Scientist: The surface this binder covers is a helical face, mixing charged and small nonpolar side chains, on a DUF47 family protein from a Chlorobiaceae bacterium.

The target: MRANDLIKTIGNVIVEVDVIRSSLGRNTSDRVHLDNVRDELDTCQRKIVRSFIDENTEDFKKHAAALKEVDKELCRTIDDMKKLTETLANLDRFVSAVGKIVALIV

The starting nanobody, numbered sequentially: EVQLVESGGGLVQAGGSLRLFCAASGFSVSSYNMAWLRQAPGKRREWVALIFRDGDTIYADSVKDRFTISRDNAKNTVSLQMNSLKPEDTAIYFCARVRFFEPDLWGQGTQVTVSS

Structure prediction before any mutation:
């Protein structure tokens, strides 16, 4: 996975989060959770855009592979509002997986 | 209304250990990413450790394998276990609520002094 692919993957998840957020009342706990995820992913994406990542390190390859697996599981649930609790948990795992990649540039 | 209070700092010999505690009120530590930062005299504040909402963690290279961040959801606390302490670990340690490298709430800090 290249850094540009990572930026696009994060962007796609932000779009899906925005779709779900728009369907929930602003004062619900699930909406607040999604708003936090959206802000966190936006911050991560900005840091990656401004940075250089050495894509050939074992640490990057490991964390990029982990992110790809979390993204796959997230895609399985994100369109099904009956699975919202599972989607929220997968989004938290997506945030931490992206965070480990961002940690390589700081 | 919301507050973070650090404790457990003190004077310790090099090679020793110390455990810091952070008590949160007004919010649940399980709902946020939480971190420890530190500021040594004459230096800028730096990240030490972060714990994500899902329990995963990251550490600064300078403390990796020596420090452990953990969270106790029942007590609503975050802690930092510091082992194999070095004089360069001397600093004021701050607990923070963060949104991935962007803290939005701080404690007052607790002093850790490591003598050689």

Colleague: Every structure and outcome here comes from computation, with no affinity measured. Changes are always in the binder, and the partners they touch are the target's. Each round starts from the template, the best design so far.

Scientist: First come arginine in place of Asp54 and glutamate in place of Phe100. In CDR2, Asp54 rests against target Asp92 and Arg93 and hydrogen-bonds to Ser96; in CDR3, Phe100 grazes Thr43 and Lys47. How does this stack up against the template?

Colleague: Far behind in predicted binding, with no reliable placement. Arginine might repel target Arg93, and glutamate the acidic patch around Glu40.

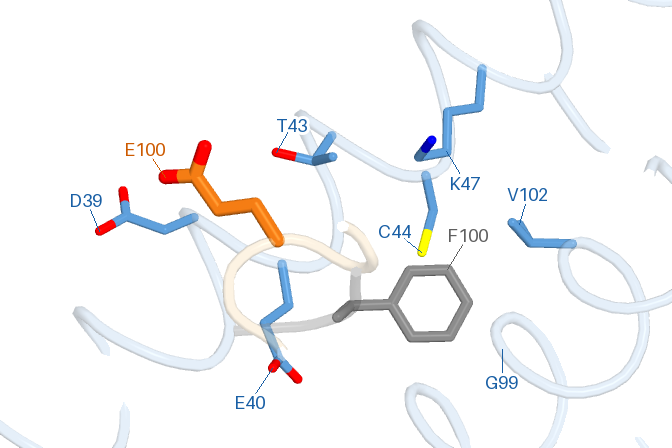
Glutamate (orange) in place of Phe100 (gray), with target Glu40, Thr43 and Lys47 (blue). Only one of the repeated predictions is pictured each time, with dashes for its possible hydrogen bonds; the text follows the consensus of the predictions, so the two can differ.

Scientist: Next, arginine in place of Asn33, CDR1's hydrogen-bond partner for target Glu40, and lysine in place of Asp54, Ser96's partner. Is affinity gained or lost?

Colleague: Much is predicted lost, and no dependable complex emerges. Positive charge near target Arg93 is again a suspect, as is arginine's bulk.

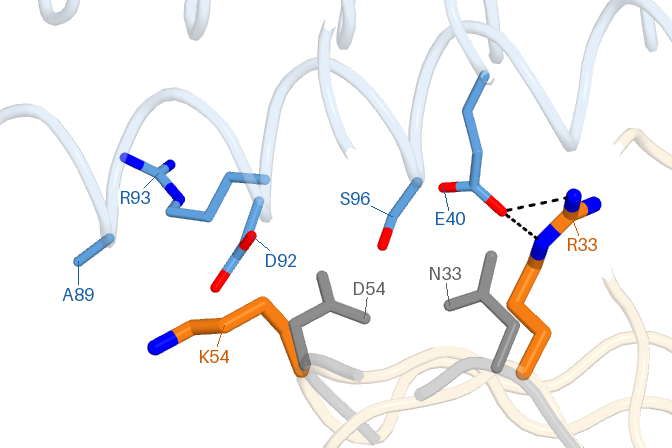
Arginine in place of Asn33 and lysine in place of Asp54, with target Glu40, Arg93 and Ser96.

Scientist: Do glutamate in place of Asp54 and glutamine in place of Phe101, which brushes target Lys47, reduce affinity?

Colleague: Yes, sharply, in the prediction, leaving the docking uncertain. Position 54 keeps its charge, so its added length or the missing ring at 101 may matter.

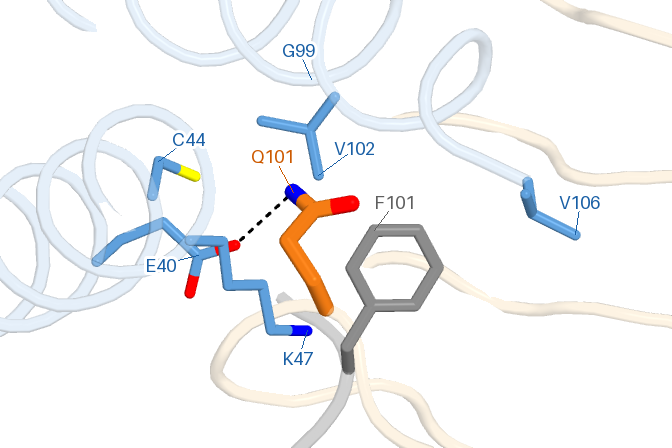
Glutamine in place of Phe101, with target Cys44, Lys47 and Val102.

Scientist: Imagine threonine in place of Tyr32, which lacks a steady partner, and tyrosine in place of Phe52, which lies against target Ser96 and Gly99. How would affinity compare?

Colleague: Much lower, as modelled, without a convincing fit. A ring lying so close to the helix may lack room for a hydroxyl, though threonine could also unsettle CDR1.

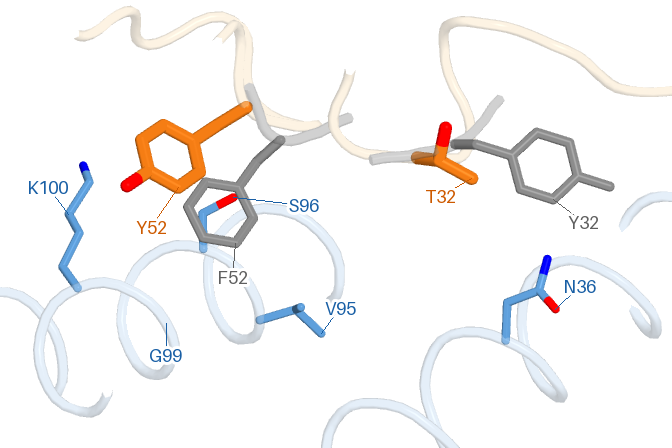
Threonine in place of Tyr32 and tyrosine in place of Phe52, with target Asn36, Ser96 and Gly99.

Scientist: Take lysine in place of Arg53, which salt-bridges target Glu40 and Asp92, and aspartate in place of Glu102, which has no steady contact. Harmful or helpful?

Colleague: Very harmful, apparently; the prediction finds no trustworthy arrangement. Lysine's single amine may not span two acids as arginine's broad tip does.

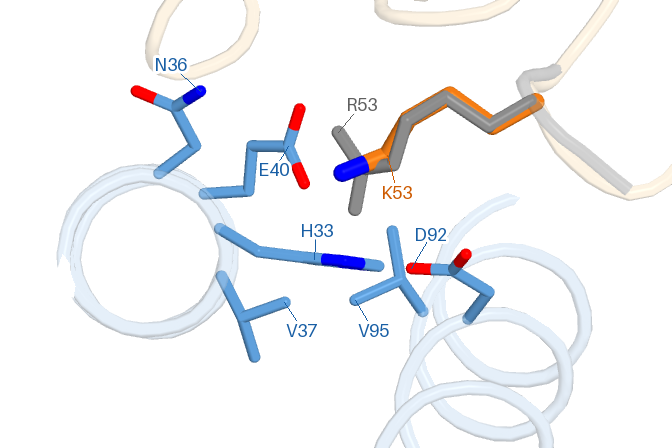
Lysine in place of Arg53, overlaid on the template's pose, with target Glu40 and Asp92.

Scientist: Which way does affinity move with histidine in place of Arg53 and glutamine in place of Asp54, both touching target Asp92?

Colleague: Steeply downward, by computation, with the placement unresolved. Removing both charges probably spoils the match to the target's acids and Arg93.

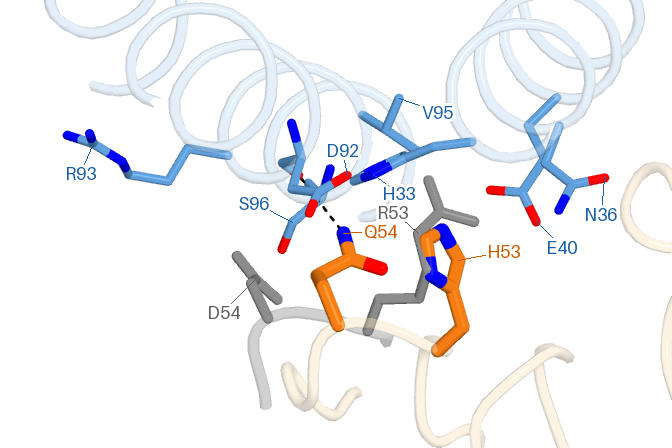
Histidine in place of Arg53 and glutamine in place of Asp54, with target Glu40, Asp92 and Arg93.

Scientist: Now phenylalanine in place of Tyr32 and aspartate in place of Glu102, two positions without steady partners. How does that stack up?

Colleague: Ahead in predicted binding, so both enter the template. Binder Asp102 salt-bridges target Lys47, and Phe32 grazes Asn36. Binder Phe52 and Phe100 gain contact with target Val95, and Phe100 with Glu40 too. The shorter acid may help reseat CDR3, but neither change is isolated.

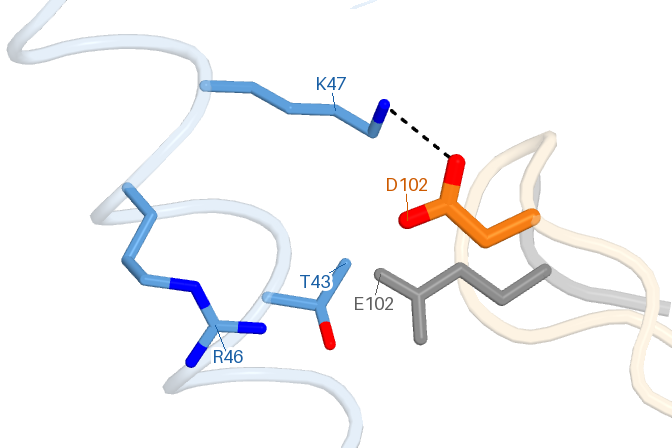
Aspartate in place of Glu102, with target Thr43, Arg46 and Lys47.

Scientist: Binder Phe100 now nestles against target Glu40, Cys44, Val95, Val98 and Gly99, and Phe101 against target Val102, Ala103 and Val106. With leucine in place of Phe100 and glutamine in place of Phe101, is affinity gained or lost?

Colleague: A large loss is predicted, with no credible docking. Losing both rings plausibly leaves this mostly nonpolar patch poorly covered.

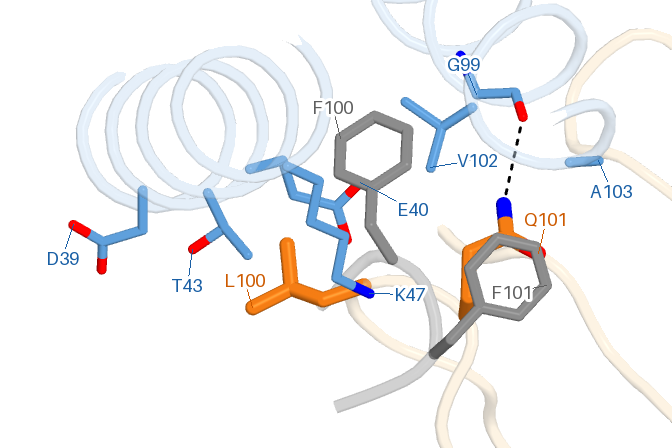
Leucine in place of Phe100 and glutamine in place of Phe101, with target Glu40, Val102 and Ala103.

Scientist: Do histidine in place of Phe32, beside target Asn36, and valine in place of Phe101, on that nonpolar patch, reduce affinity?

Colleague: Yes, greatly, as computed, and the orientation is uncertain. Valine is nonpolar too, so size may matter at 101, unless histidine is responsible.

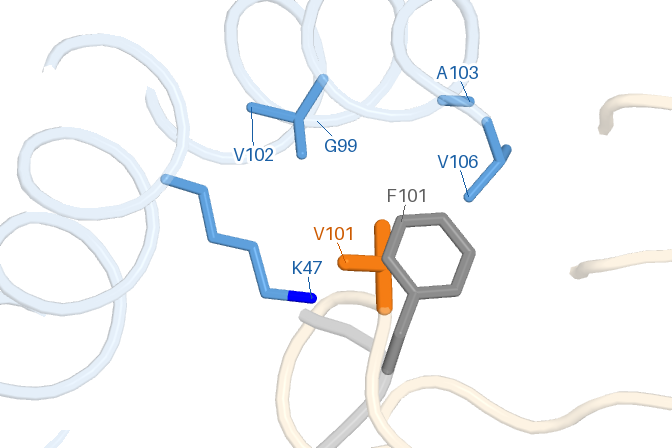
Valine in place of Phe101, with target Val102, Ala103 and Val106.

Scientist: Imagine lysine in place of Arg53, between target Glu40 and Asp92, with leucine in place of Phe100, against Cys44 and its neighbors. How would affinity compare?

Colleague: It is expected to be far lower, with no settled complex. Weaker salt bridges are a plausible cause, possibly alongside reduced packing.

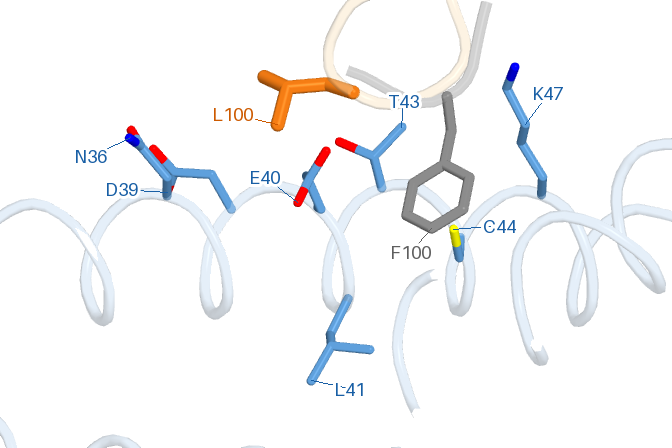
Leucine in place of Phe100, with target Glu40, Thr43 and Cys44.

Scientist: Are isoleucine in place of Asn33, target Glu40's partner, and leucine in place of Asp56, which salt-bridges target Lys100, harmful or helpful?

Colleague: Very harmful to predicted binding, and the binder cannot be placed reliably. Neither hydrocarbon side chain can make those polar bonds, which may explain it.

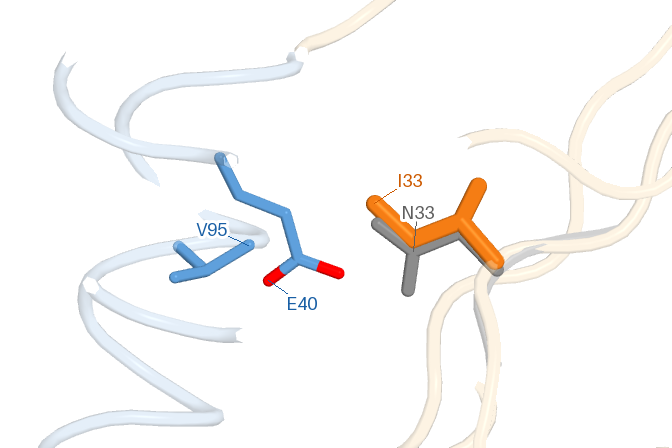
Isoleucine in place of Asn33, overlaid on the template's pose, with target Glu40 and Val95.

Scientist: Which way does affinity move with tyrosine in place of Phe32, grazing target Asn36, and leucine in place of Phe100, spanning Cys44 and Val95?

Colleague: Upward, in the prediction, and both carry forward. The restored Tyr32 still grazes Asn36, Leu100 fits against target Cys44, Gly99 and Val102, and binder Phe52 loses Val95. These contacts don't explain the gain. Still, leucine is evidently acceptable here, shifting earlier suspicion toward its companions, Gln101 and Lys53.

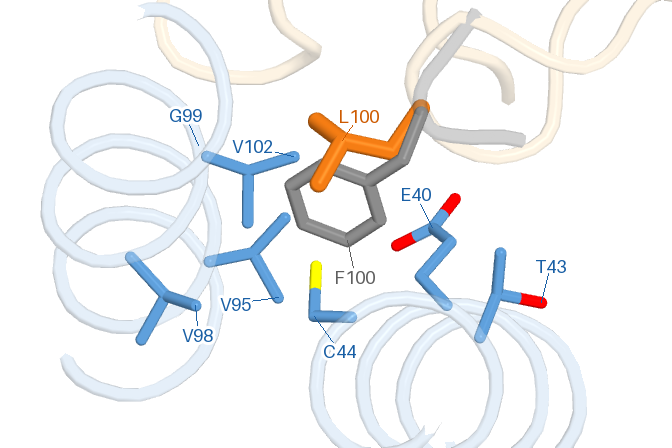
Leucine in place of Phe100, with target Cys44, Gly99 and Val102.

Scientist: Consider glycine in place of Asp54, which contacts target Asp92 and Ser96, and histidine in place of Arg99, now salt-bridged to target Asp39. How does that stack up?

Colleague: Far behind, as modelled. Gly54 only skims Asp92, and His99 skims Asn36, Asp39 and Glu40. The lost hydrogen bond and salt bridge probably outweigh a new hydrogen bond from binder Arg53 to target His33.

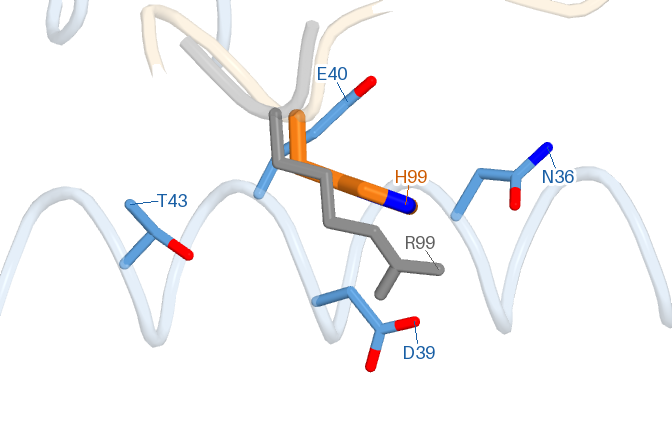
Histidine in place of Arg99, with target Asn36, Asp39 and Glu40.

Scientist: With aspartate in place of Asn33, bonded to target Glu40, and glutamine in place of Leu100, against Cys44, Gly99 and Val102, is affinity gained or lost?

Colleague: The predicted loss is large, with no clear binding position. Aspartate may repel Glu40, and glutamine may sacrifice leucine's packing.

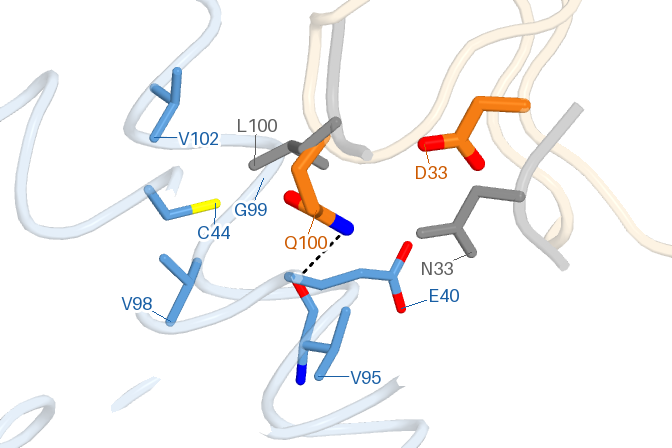
Aspartate in place of Asn33 and glutamine in place of Leu100, with target Glu40, Cys44 and Val102.

Scientist: Do isoleucine in place of Asp54, target Ser96's partner, and glutamate in place of Asp56, target Lys100's partner, reduce affinity?

Colleague: Yes, computed affinity falls steeply. Yet Ile54 lies against Asp92, Arg93 and Ser96, while Glu56 keeps the salt bridge and hydrogen-bonds to Ser96. Binder Trp47 reaches target Ala103, and Asp102 reaches Thr43. Losing Asp54's charge and hydrogen bond, plus Arg53's packing against Asp92, may cost more than these additions supply.

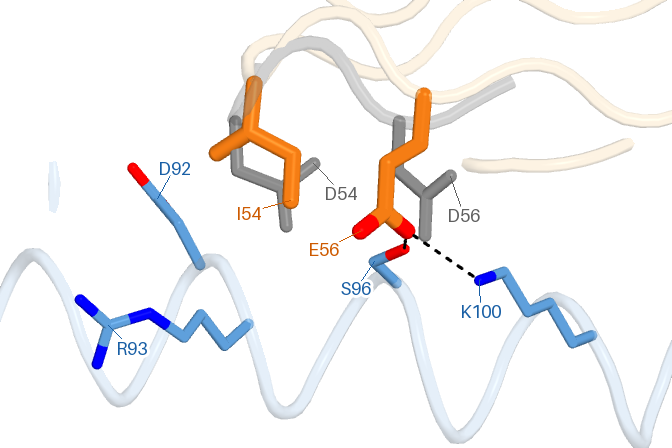
Isoleucine in place of Asp54 and glutamate in place of Asp56, with target Asp92, Ser96 and Lys100.

Scientist: Imagine leucine in place of Ile58, which touches target Lys100, and asparagine in place of binder Leu100, on the Cys44 patch. How would affinity compare?

Colleague: Higher, by prediction, making this the template. Leu58 covers target Lys100 and Ala103, while Asn100 meets Asp39 and hydrogen-bonds to Thr43. Binder Thr57's backbone bonds to Lys100, Asp54 regains Arg93, and Phe101 reaches Glu40. Meanwhile binder Asn33 loses its Glu40 bond, Phe52 its Gly99 contact, and Arg99 its packing against Asp39. A short amide may suit the patch's polar edge, though either change could drive the gain.

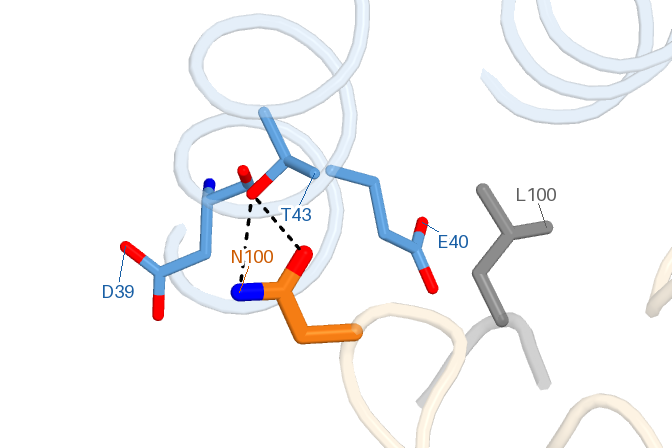
Asparagine in place of Leu100, the old binder overlaid on the new pose, with target Asp39, Glu40 and Thr43.

Scientist: Are lysine in place of Arg53, still bridging target Glu40 and Asp92, and leucine in place of Asn100, Thr43's partner, harmful or helpful?

Colleague: Very harmful, the prediction says, with no dependable fit. Leucine cannot make the Thr43 bond, but it is tolerated earlier, whereas every variant with Lys53 fares badly. Lysine is the likelier cause.

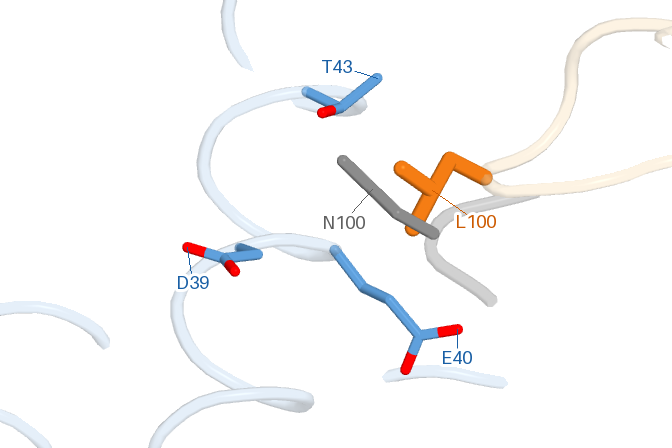
Leucine in place of Asn100, with target Asp39, Glu40 and Thr43.

Scientist: Which design is best overall?

Colleague: The one with leucine in place of Ile58, asparagine in place of Phe100 and aspartate in place of Glu102. Its predicted binding is far better than the start's, and its interface is confidently modelled.

Its sequence: EVQLVESGGGLVQAGGSLRLFCAASGFSVSSYNMAWLRQAPGKRREWVALIFRDGDTLYADSVKDRFTISRDNAKNTVSLQMNSLKPEDTAIYFCARVRNFDPDLWGQGTQVTVSS

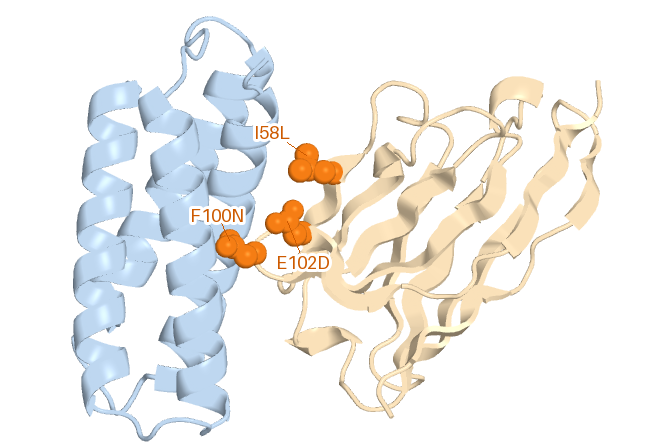
The final complex, target pale blue and binder pale orange, with the changed Leu58, Asn100 and Asp102 as orange spheres.

Scientist: What does this target want from a binder?

Colleague: The predictions favor a CDR2 that matches its charges: Arg53 between target Glu40 and Asp92, Asp54 by Arg93 and Ser96, and Asp56 at Lys100, with binder Phe52 and Leu58 packing alongside. In CDR3 they favor asparagine at 100 for target Thr43 and a large ring at 101, against Glu40, Thr43 and Cys44. Binder Asp102 accompanies every improvement, though its salt bridge is not among the final contacts.

Because changes come in pairs, individual blame remains an inference. With that caution, the predictions favor keeping binder Phe52 and Arg99, and avoiding charged or branched nonpolar residues at 33, smaller side chains at 101, and even like-charged replacements for Arg53 or Asp54.